The target is nitrile hydratase from Bacillales, or possibly one domain of it: MTTQALLQTQIINKAWEDPSFKELLLADPKAAIKEVLGVIIPEHIKLKAVEESSDELYLVIPSNPSEINLNHSQRRAKW

The starting design is an 80-residue minibinder: HSTLTSVARAERLPNGDVRYTALFRANFVSGSTLVMEVEDEGPDEDRNRRDFEQTAMIVRITLEGLMGADEERARRAAAQ

Backbone model:
């Protein structure tokens, strides 16, 4: 319900032009979403945001699938 | 151009709980990549599934907003 009310809001566009919003999203994604969308995410849900270094060499996992699993906080991911 | 990809899964745990996970990868026109992960674990109840699904939708909307702002900044820079 809250999501639909905020899908078309113009306030979202202005907030996302602000570099401070992206920094907050990386540091505390639940707080960032509350500030921009007015939505409170339930505490039992874990939410993380990371920015990759934009270095493709770092993101290529050549022969060790466990690195991908570690990056997703579980020692084995099934995606 | 920018792209947003996602995958979600549900895993039943030995104690009967369900772990929901969604991963979003947003590639921005500016060249950076933002990854967001949503995880929820708890009893196999409709409320928990709905909370997860709603959160995943909110995350998608947030990323789409950031991607749109990034595209607008790139358009302005190209127009010089």
């Amino acid at each position: 319900m809250t999501t639909q009310a905020l899908l078309q809001t113009q306030i979202i566009n202005k907030a996302w032009e602000d570099p401070s919003f992206k920094e907050l999203l990386l540091a505390d994604p639940k707080a960032a979403i509350k500030e921009v969308l007015g939505v409170i995410i339930p505490e039992h849900i874990k939410l993380k945001a990371v920015e990759e270094s934009s270095d493709e060499l770092y993101l290529v996992i050549p022969s060790n699938p466990s690195e991908i699993n570690l990056n997703h906080s579980q020692r084995r991911a099934k995606w | 151009h920018s792209t947003l990809t996602s995958v979600a899964r549900a895993e039943r745990l030995p104690n009967g709980d369900v772990r929901y996970t969604a991963l979003f990868r947003a590639n921005f026109v500016s060249g950076s990549t933002l990854v967001m992960e949503v995880e929820d674990e708890g009893p196999d109840e409709d409320r928990n599934r709905r909370d997860f699904e709603q959160t995943a939708m909110i995350v998608r909307i947030t990323l789409e907003g950031l991607m749109g702002a990034d595209e607008e900044r790139a358009r302005r820079a190209a127009a010089q």

The site has two parts. Target residues K46 to E52 form a strand that pairs, backbone to backbone, with the binder's third strand. Beside it lies a hydrophobic surface, including target residues W16, F21, L25 and I33, which the binder covers with its helix.

Every structure and outcome here is computed by a prediction model, and no binding has been measured. Each design is made from the best one so far, the baseline, and compared with it.

Is V35->H predicted to make a stronger or weaker binder than the starting design? Neither: it comes out about on par. Binder position 35 sits in the third strand and hydrogen bonds to the backbone of target V50. Histidine keeps that bond, trades side-chain contact with target V50 for V60, and adds a hydrogen bond to target E52. The backbone pairing may matter more here than the side chain. The baseline keeps its valine.

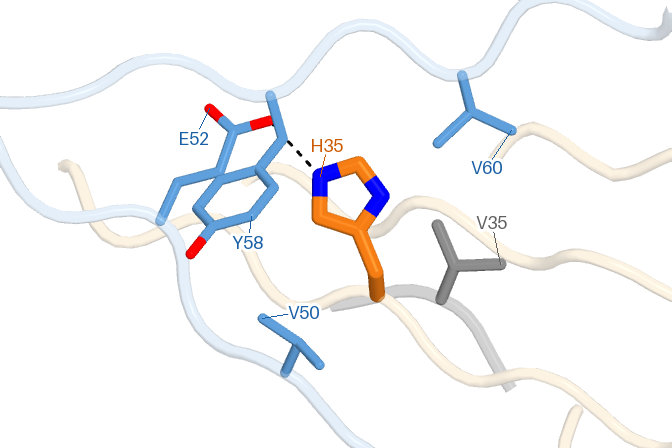
V35->H near target V50, E52, Y58 and V60, with the old side chain in gray, the new one in orange and target residues in blue. In every panel, a dashed line is a polar contact in that particular model; the discussion ignores those that don't recur across predictions.

Should we expect R9->E, R47->E and T62->I together to keep, gain or lose binding? They are predicted to keep it, and the baseline stands. Binder positions 9, in the first strand, and 47, in the helix, have no steady target contact with either charge. At helix position 62, threonine rests against target W16 and L25, while isoleucine meets target I33 and L37, exchanging one hydrophobic patch for another.

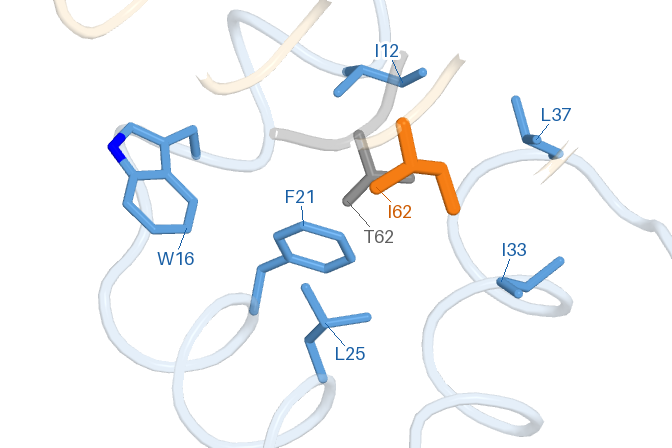
T62->I among target I12, W16, F21, L25, I33 and L37.

Might a design with L34->R, V35->I and I58->T bind more poorly? Yes, poorer binding is expected, so it is set aside. In the third strand, binder L34 lies against target L26 and E51. Arginine still reaches L26 but brings a positive charge close to target K22. Binder I35 preserves the strand pairing, while the smaller, more polar T58 in the helix keeps target I33 and loses V39. Charge repulsion and reduced hydrophobic cover are both plausible costs, but the mutations come together and the binder shifts, so neither can be singled out.

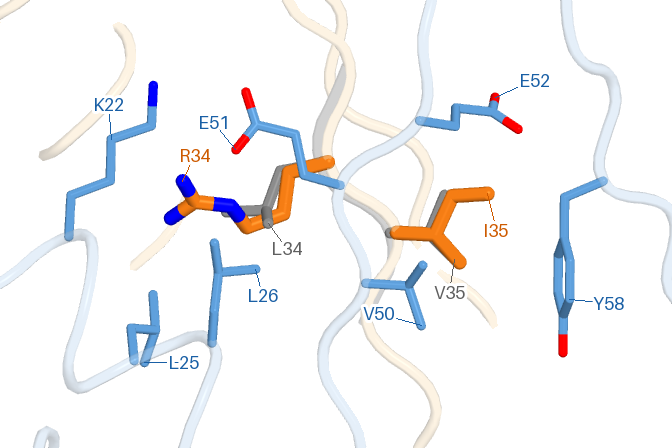
V35->I and L34->R near target K22, L26, V50, E52 and Y58, with the old binder laid onto the new pose.

Does D51->N strengthen or weaken predicted binding? Neither, and the baseline stays. From the binder's helix, D51 touches target P42 and H44 and hydrogen bonds to the histidine. With the uncharged asparagine, the binder repositions and this residue only grazes target I45. The aspartate's contacts therefore seem dispensable.

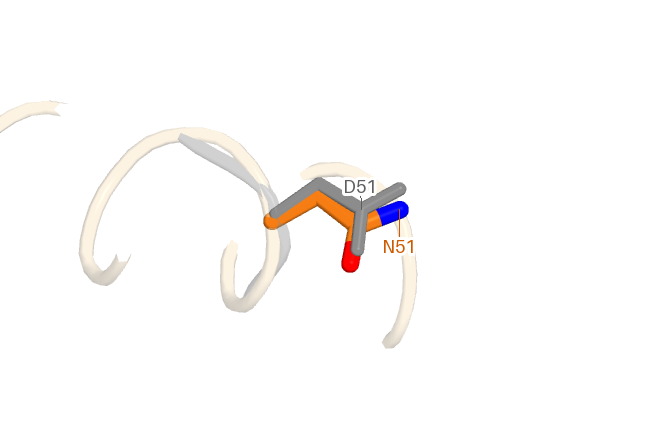
D51->N, with the old binder laid onto the new pose and no target residue close enough to draw.

Is R9->P likely to keep, gain or lose binding? The prediction is that it keeps it, so arginine stays. Proline lacks a backbone amide hydrogen and often disturbs strands, and the binder does settle differently. Still, neither residue has a steady target contact, which may explain the tolerance.

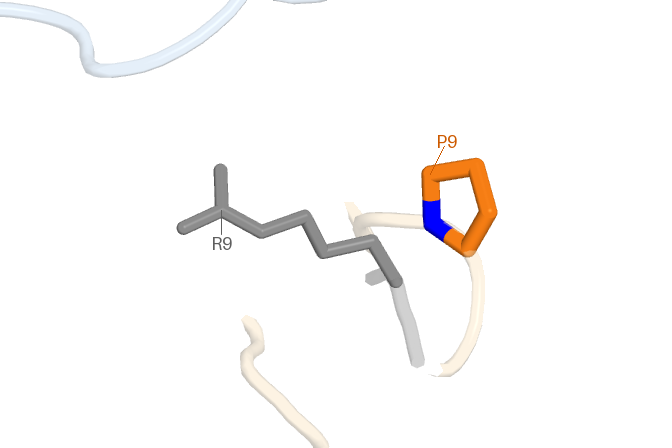
R9->P, with the old binder overlaid on the new pose and no target residue in drawing range.

Could L34->I, M36->I and E72->L together weaken binding? No, this design is predicted to bind better, and it becomes the baseline. In the third strand, binder I34 keeps target L26 and meets K22 in place of E51, while binder I36 keeps target L25 and A49 but loses L47. In the helix, binder E72 has no steady partner, whereas leucine lies against target W16.

The pose shifts too, bringing binder S32 to target E51, binder V38 to target L47, and binder R73 into a hydrogen bond with the backbone of target A15. Covering a tryptophan with leucine is an appealing explanation, though this design cannot separate the three mutations.

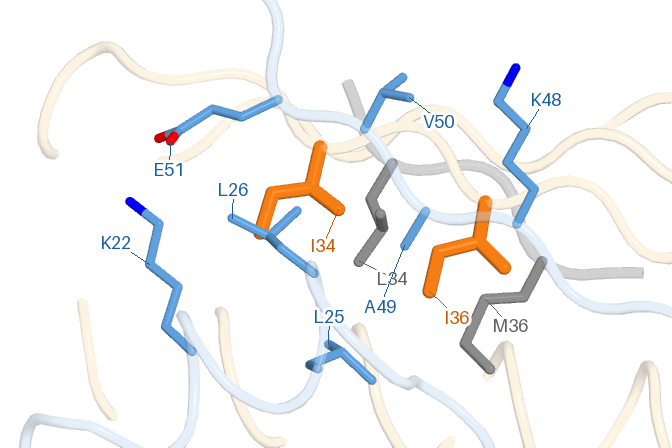
M36->I and L34->I beside target K22, L25, L26, A49 and E51.

Is T62->I alone modelled as stronger or weaker than this new baseline? It is about level, and is not carried forward. Binder T62 now touches target I11 and L25, and isoleucine keeps both while also reaching I33. A nonpolar side chain suits these neighbors, yet the added contact brings no clear benefit.

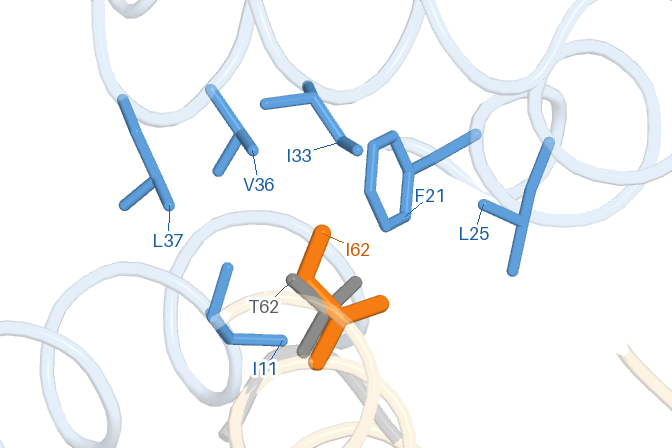
T62->I surrounded by target I11, F21, L25, I33, V36 and L37.

Would E39->Q keep, gain or lose binding? It is expected to keep it, leaving the baseline unchanged. This third-strand binder residue pairs with target K46 through backbone atoms, which glutamine supplies just as glutamate does. The negative charge appears to add little, even with a lysine as its partner.

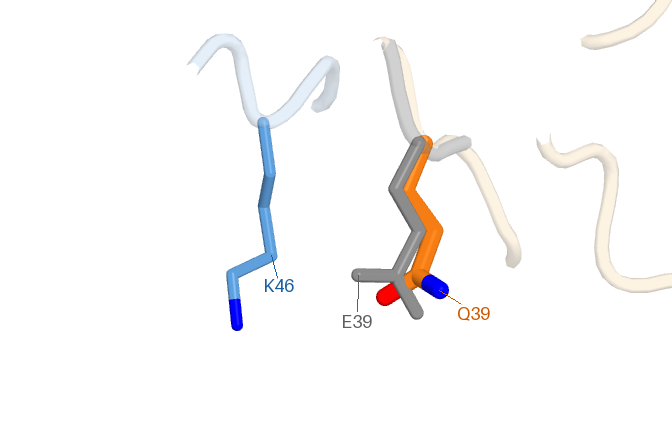
E39->Q opposite target K46.

Might A10->R make binding poorer? No, predicted binding is similar, and alanine stays. In the binder's first strand, A10 only brushes target E67. Arginine could in principle form a salt bridge with that glutamate, but it finds no steady partner on the target.

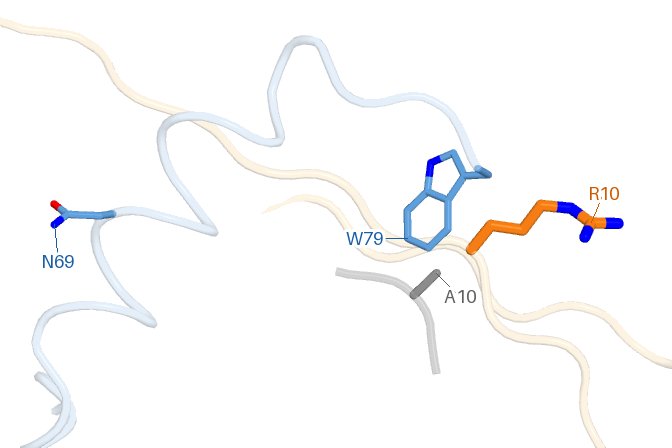
A10->R with target N69 and W79.

Does T55->I give a stronger or weaker binder in the model? Neither, so threonine remains. At this helix position, both side chains sit against target I41 and I45. Isoleucine looks the better chemical match, but nearby binder D51 loses its hold on target P42 and H44. The effects may offset each other, or both may be small.

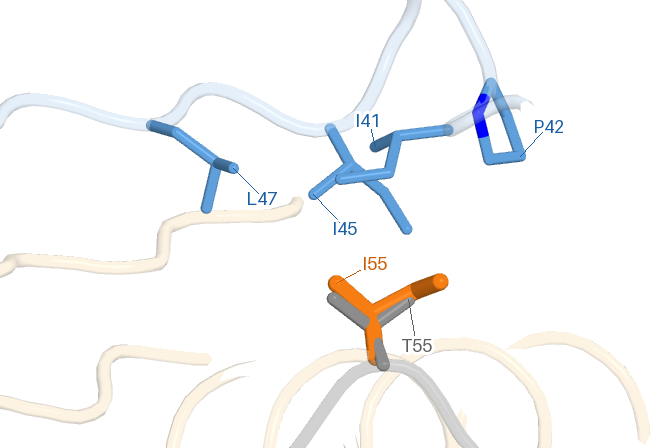
T55->I next to target I41, P42, I45 and L47.

Should I36->M, a return to the starting residue, keep, gain or lose binding? It is predicted to gain, and this design becomes the baseline. Binder I36 touches target L25 and A49, and methionine extends from the strand to target L47 as well, although binder V38 eases away from that leucine. A longer, flexible side chain seems to fit this hydrophobic space better than one branched near the backbone. This also suggests that the earlier three-mutation gain comes despite M36->I.

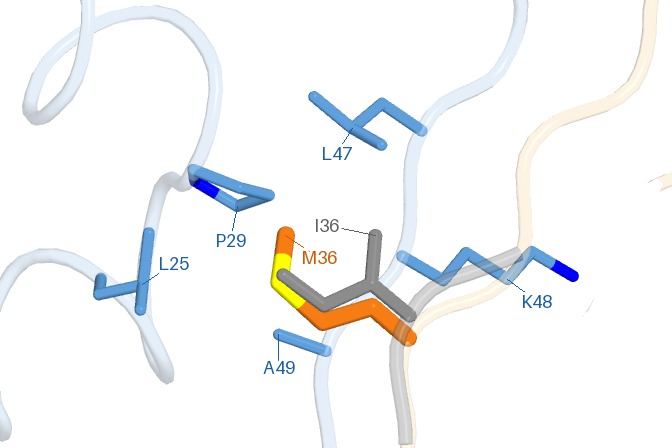
I36->M among target L25, P29, L47, K48 and A49.

Could R9->E on its own weaken binding? No, binding is expected to be similar, and the mutation is not kept. Binder R9 now skims target S63 and I68. Glutamate hydrogen bonds to S63 in a shifted pose, but a bond at the rim of an interface competes with water and may be worth little.

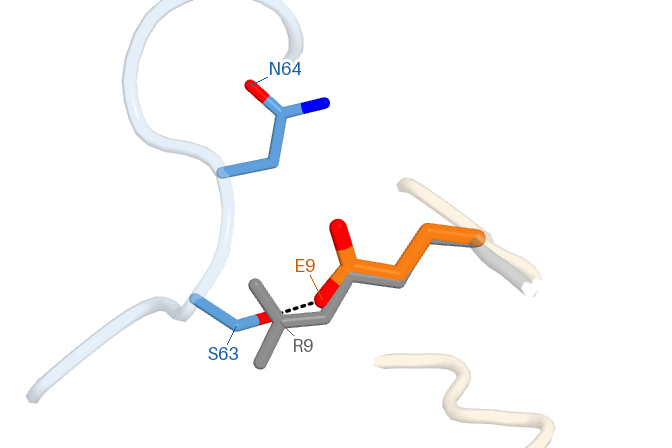
R9->E near target S63 and N64, with the old binder laid onto the new pose.

Is R9->T predicted to be stronger or weaker than the baseline? It is about equal, so arginine stays again. Threonine gives up the faint contacts with target S63 and I68. With glutamate, proline and threonine all tolerated, binder position 9 appears to contribute little to the interface.

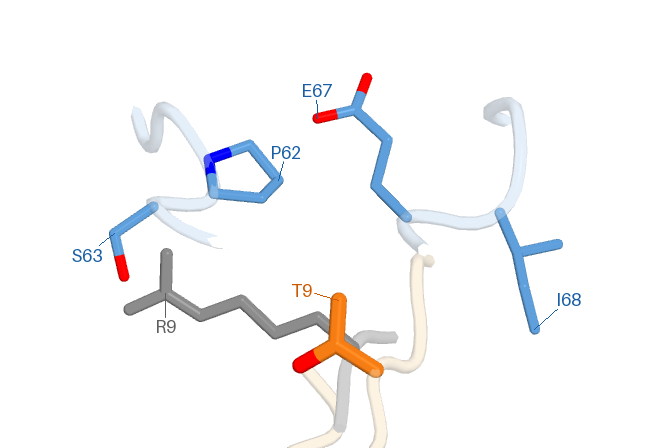
R9->T with target P62, S63, E67 and I68.

Can we expect E64->L to keep, gain or lose binding? A gain is predicted, and the leucine joins the baseline. From the binder's helix, E64 makes only glancing contact with target Q8 and W79, while leucine settles against Q8. Glutamine has a polar tip, but the carbons beneath it offer a surface for a nonpolar neighbor. Closer packing, or removing a charge from the edge of the interface, could account for the improvement.

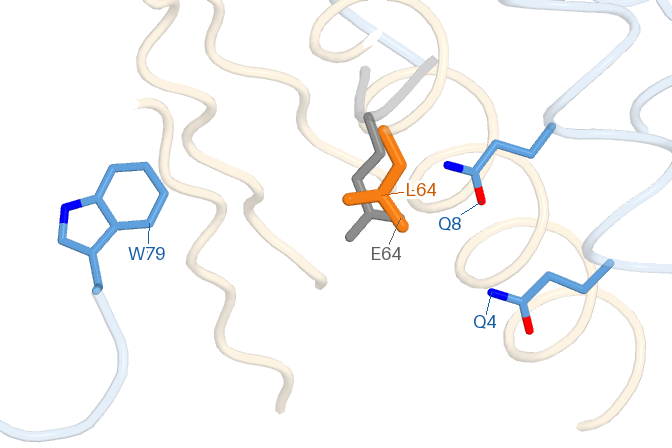
E64->L near target Q4, Q8 and W79.

Might V38->L, L64->V and R76->V together bind more poorly? No, computed binding is similar, and the baseline holds. In the third strand, binder L38 makes fuller contact with target L47 than valine does. In the helix, the shorter valines at binder positions 64 and 76 hardly reach target Q8 and W16, respectively, where the longer originals fit closely. A gain in one place may be balancing losses elsewhere.

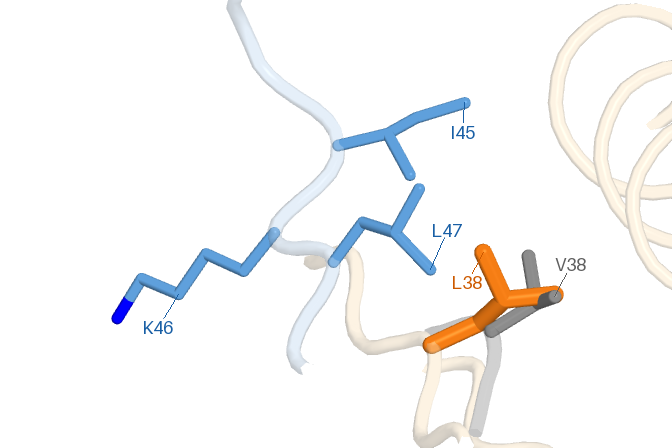
V38->L beside target I45, K46 and L47.

Do L23->Q, T62->V and L72->E make a stronger or weaker binder? Weaker, the model predicts, and none is kept. In the second strand, binder L23 touches target W79, a contact that glutamine loses. Binder V62 keeps target L25 and exchanges I11 for W16 and F21. Glutamate at binder position 72 gives up the leucine's contact with target W16. That fits the idea that L72 is useful, although the other mutations could share the cost, and binder I34, V59 and A69 lose contacts too.

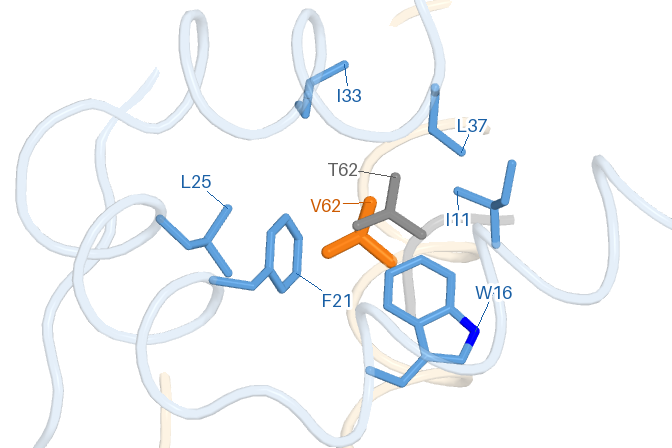
T62->V among target I11, W16, F21, L25, I33 and L37.

Is L23->V likely to keep, gain or lose binding? It is expected to keep it, and leucine stays. Like glutamine, the shorter valine has no steady contact with target W79. Losing that contact is therefore unlikely to explain the previous design's decline by itself, though a polar glutamine could carry other costs.

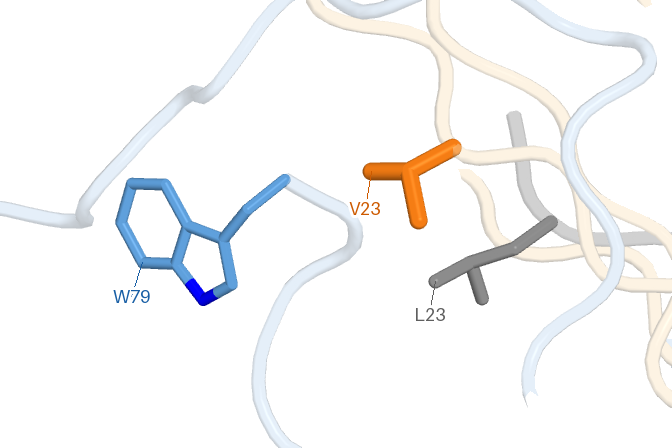
L23->V with target W79.

The best design overall carries L34->I, E64->L and E72->L: HSTLTSVARAERLPNGDVRYTALFRANFVSGSTIVMEVEDEGPDEDRNRRDFEQTAMIVRITLLGLMGADELRARRAAAQ

It is predicted to bind far better than the starting design, and its interface is modelled with confidence.

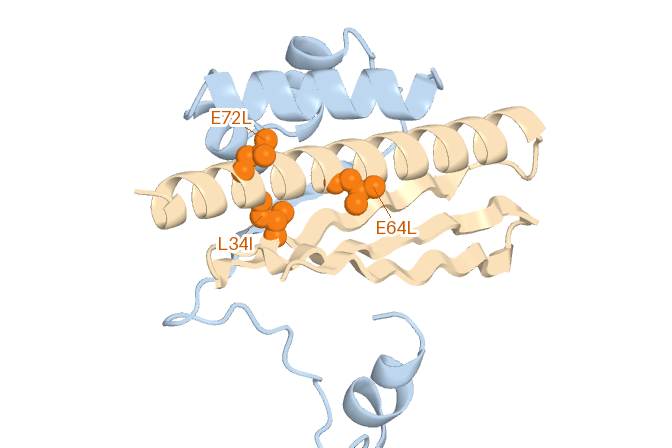
The whole final complex, with the target in pale blue, the binder in pale orange and the side chains that differ from the start as orange spheres.

So what does this target want from a binder? The predictions favor a paired strand alongside a helix with a largely nonpolar face. Binder positions 33, 35, 37 and 39 supply backbone hydrogen bonds to target E52, V50, K48 and K46, and the side chains tested alone at 35 and 39 make little difference. Binder position 36 is more selective, favoring methionine, which reaches target L25, L47 and A49, over isoleucine. At binder position 34, the better designs have a nonpolar residue against target L26.

On the binder's helix, the predictions favor leucine over glutamate at 64, against target Q8, and probably at 72, against target W16, although that change is never tested alone. Binder I58, I61, L66 and A69 cover more of the target's hydrophobic surface. Extra hydrophobicity does not always help, since isoleucine does no better than threonine at binder positions 55 and 62, and the changes at peripheral positions 9 and 10 offer little.

The warnings come from combined mutations and are less certain. The predictions lean against a positive charge at binder position 34 beside target K22, a small polar residue at binder position 58, and a glutamate at binder position 72, where leucine can cover the target's tryptophan.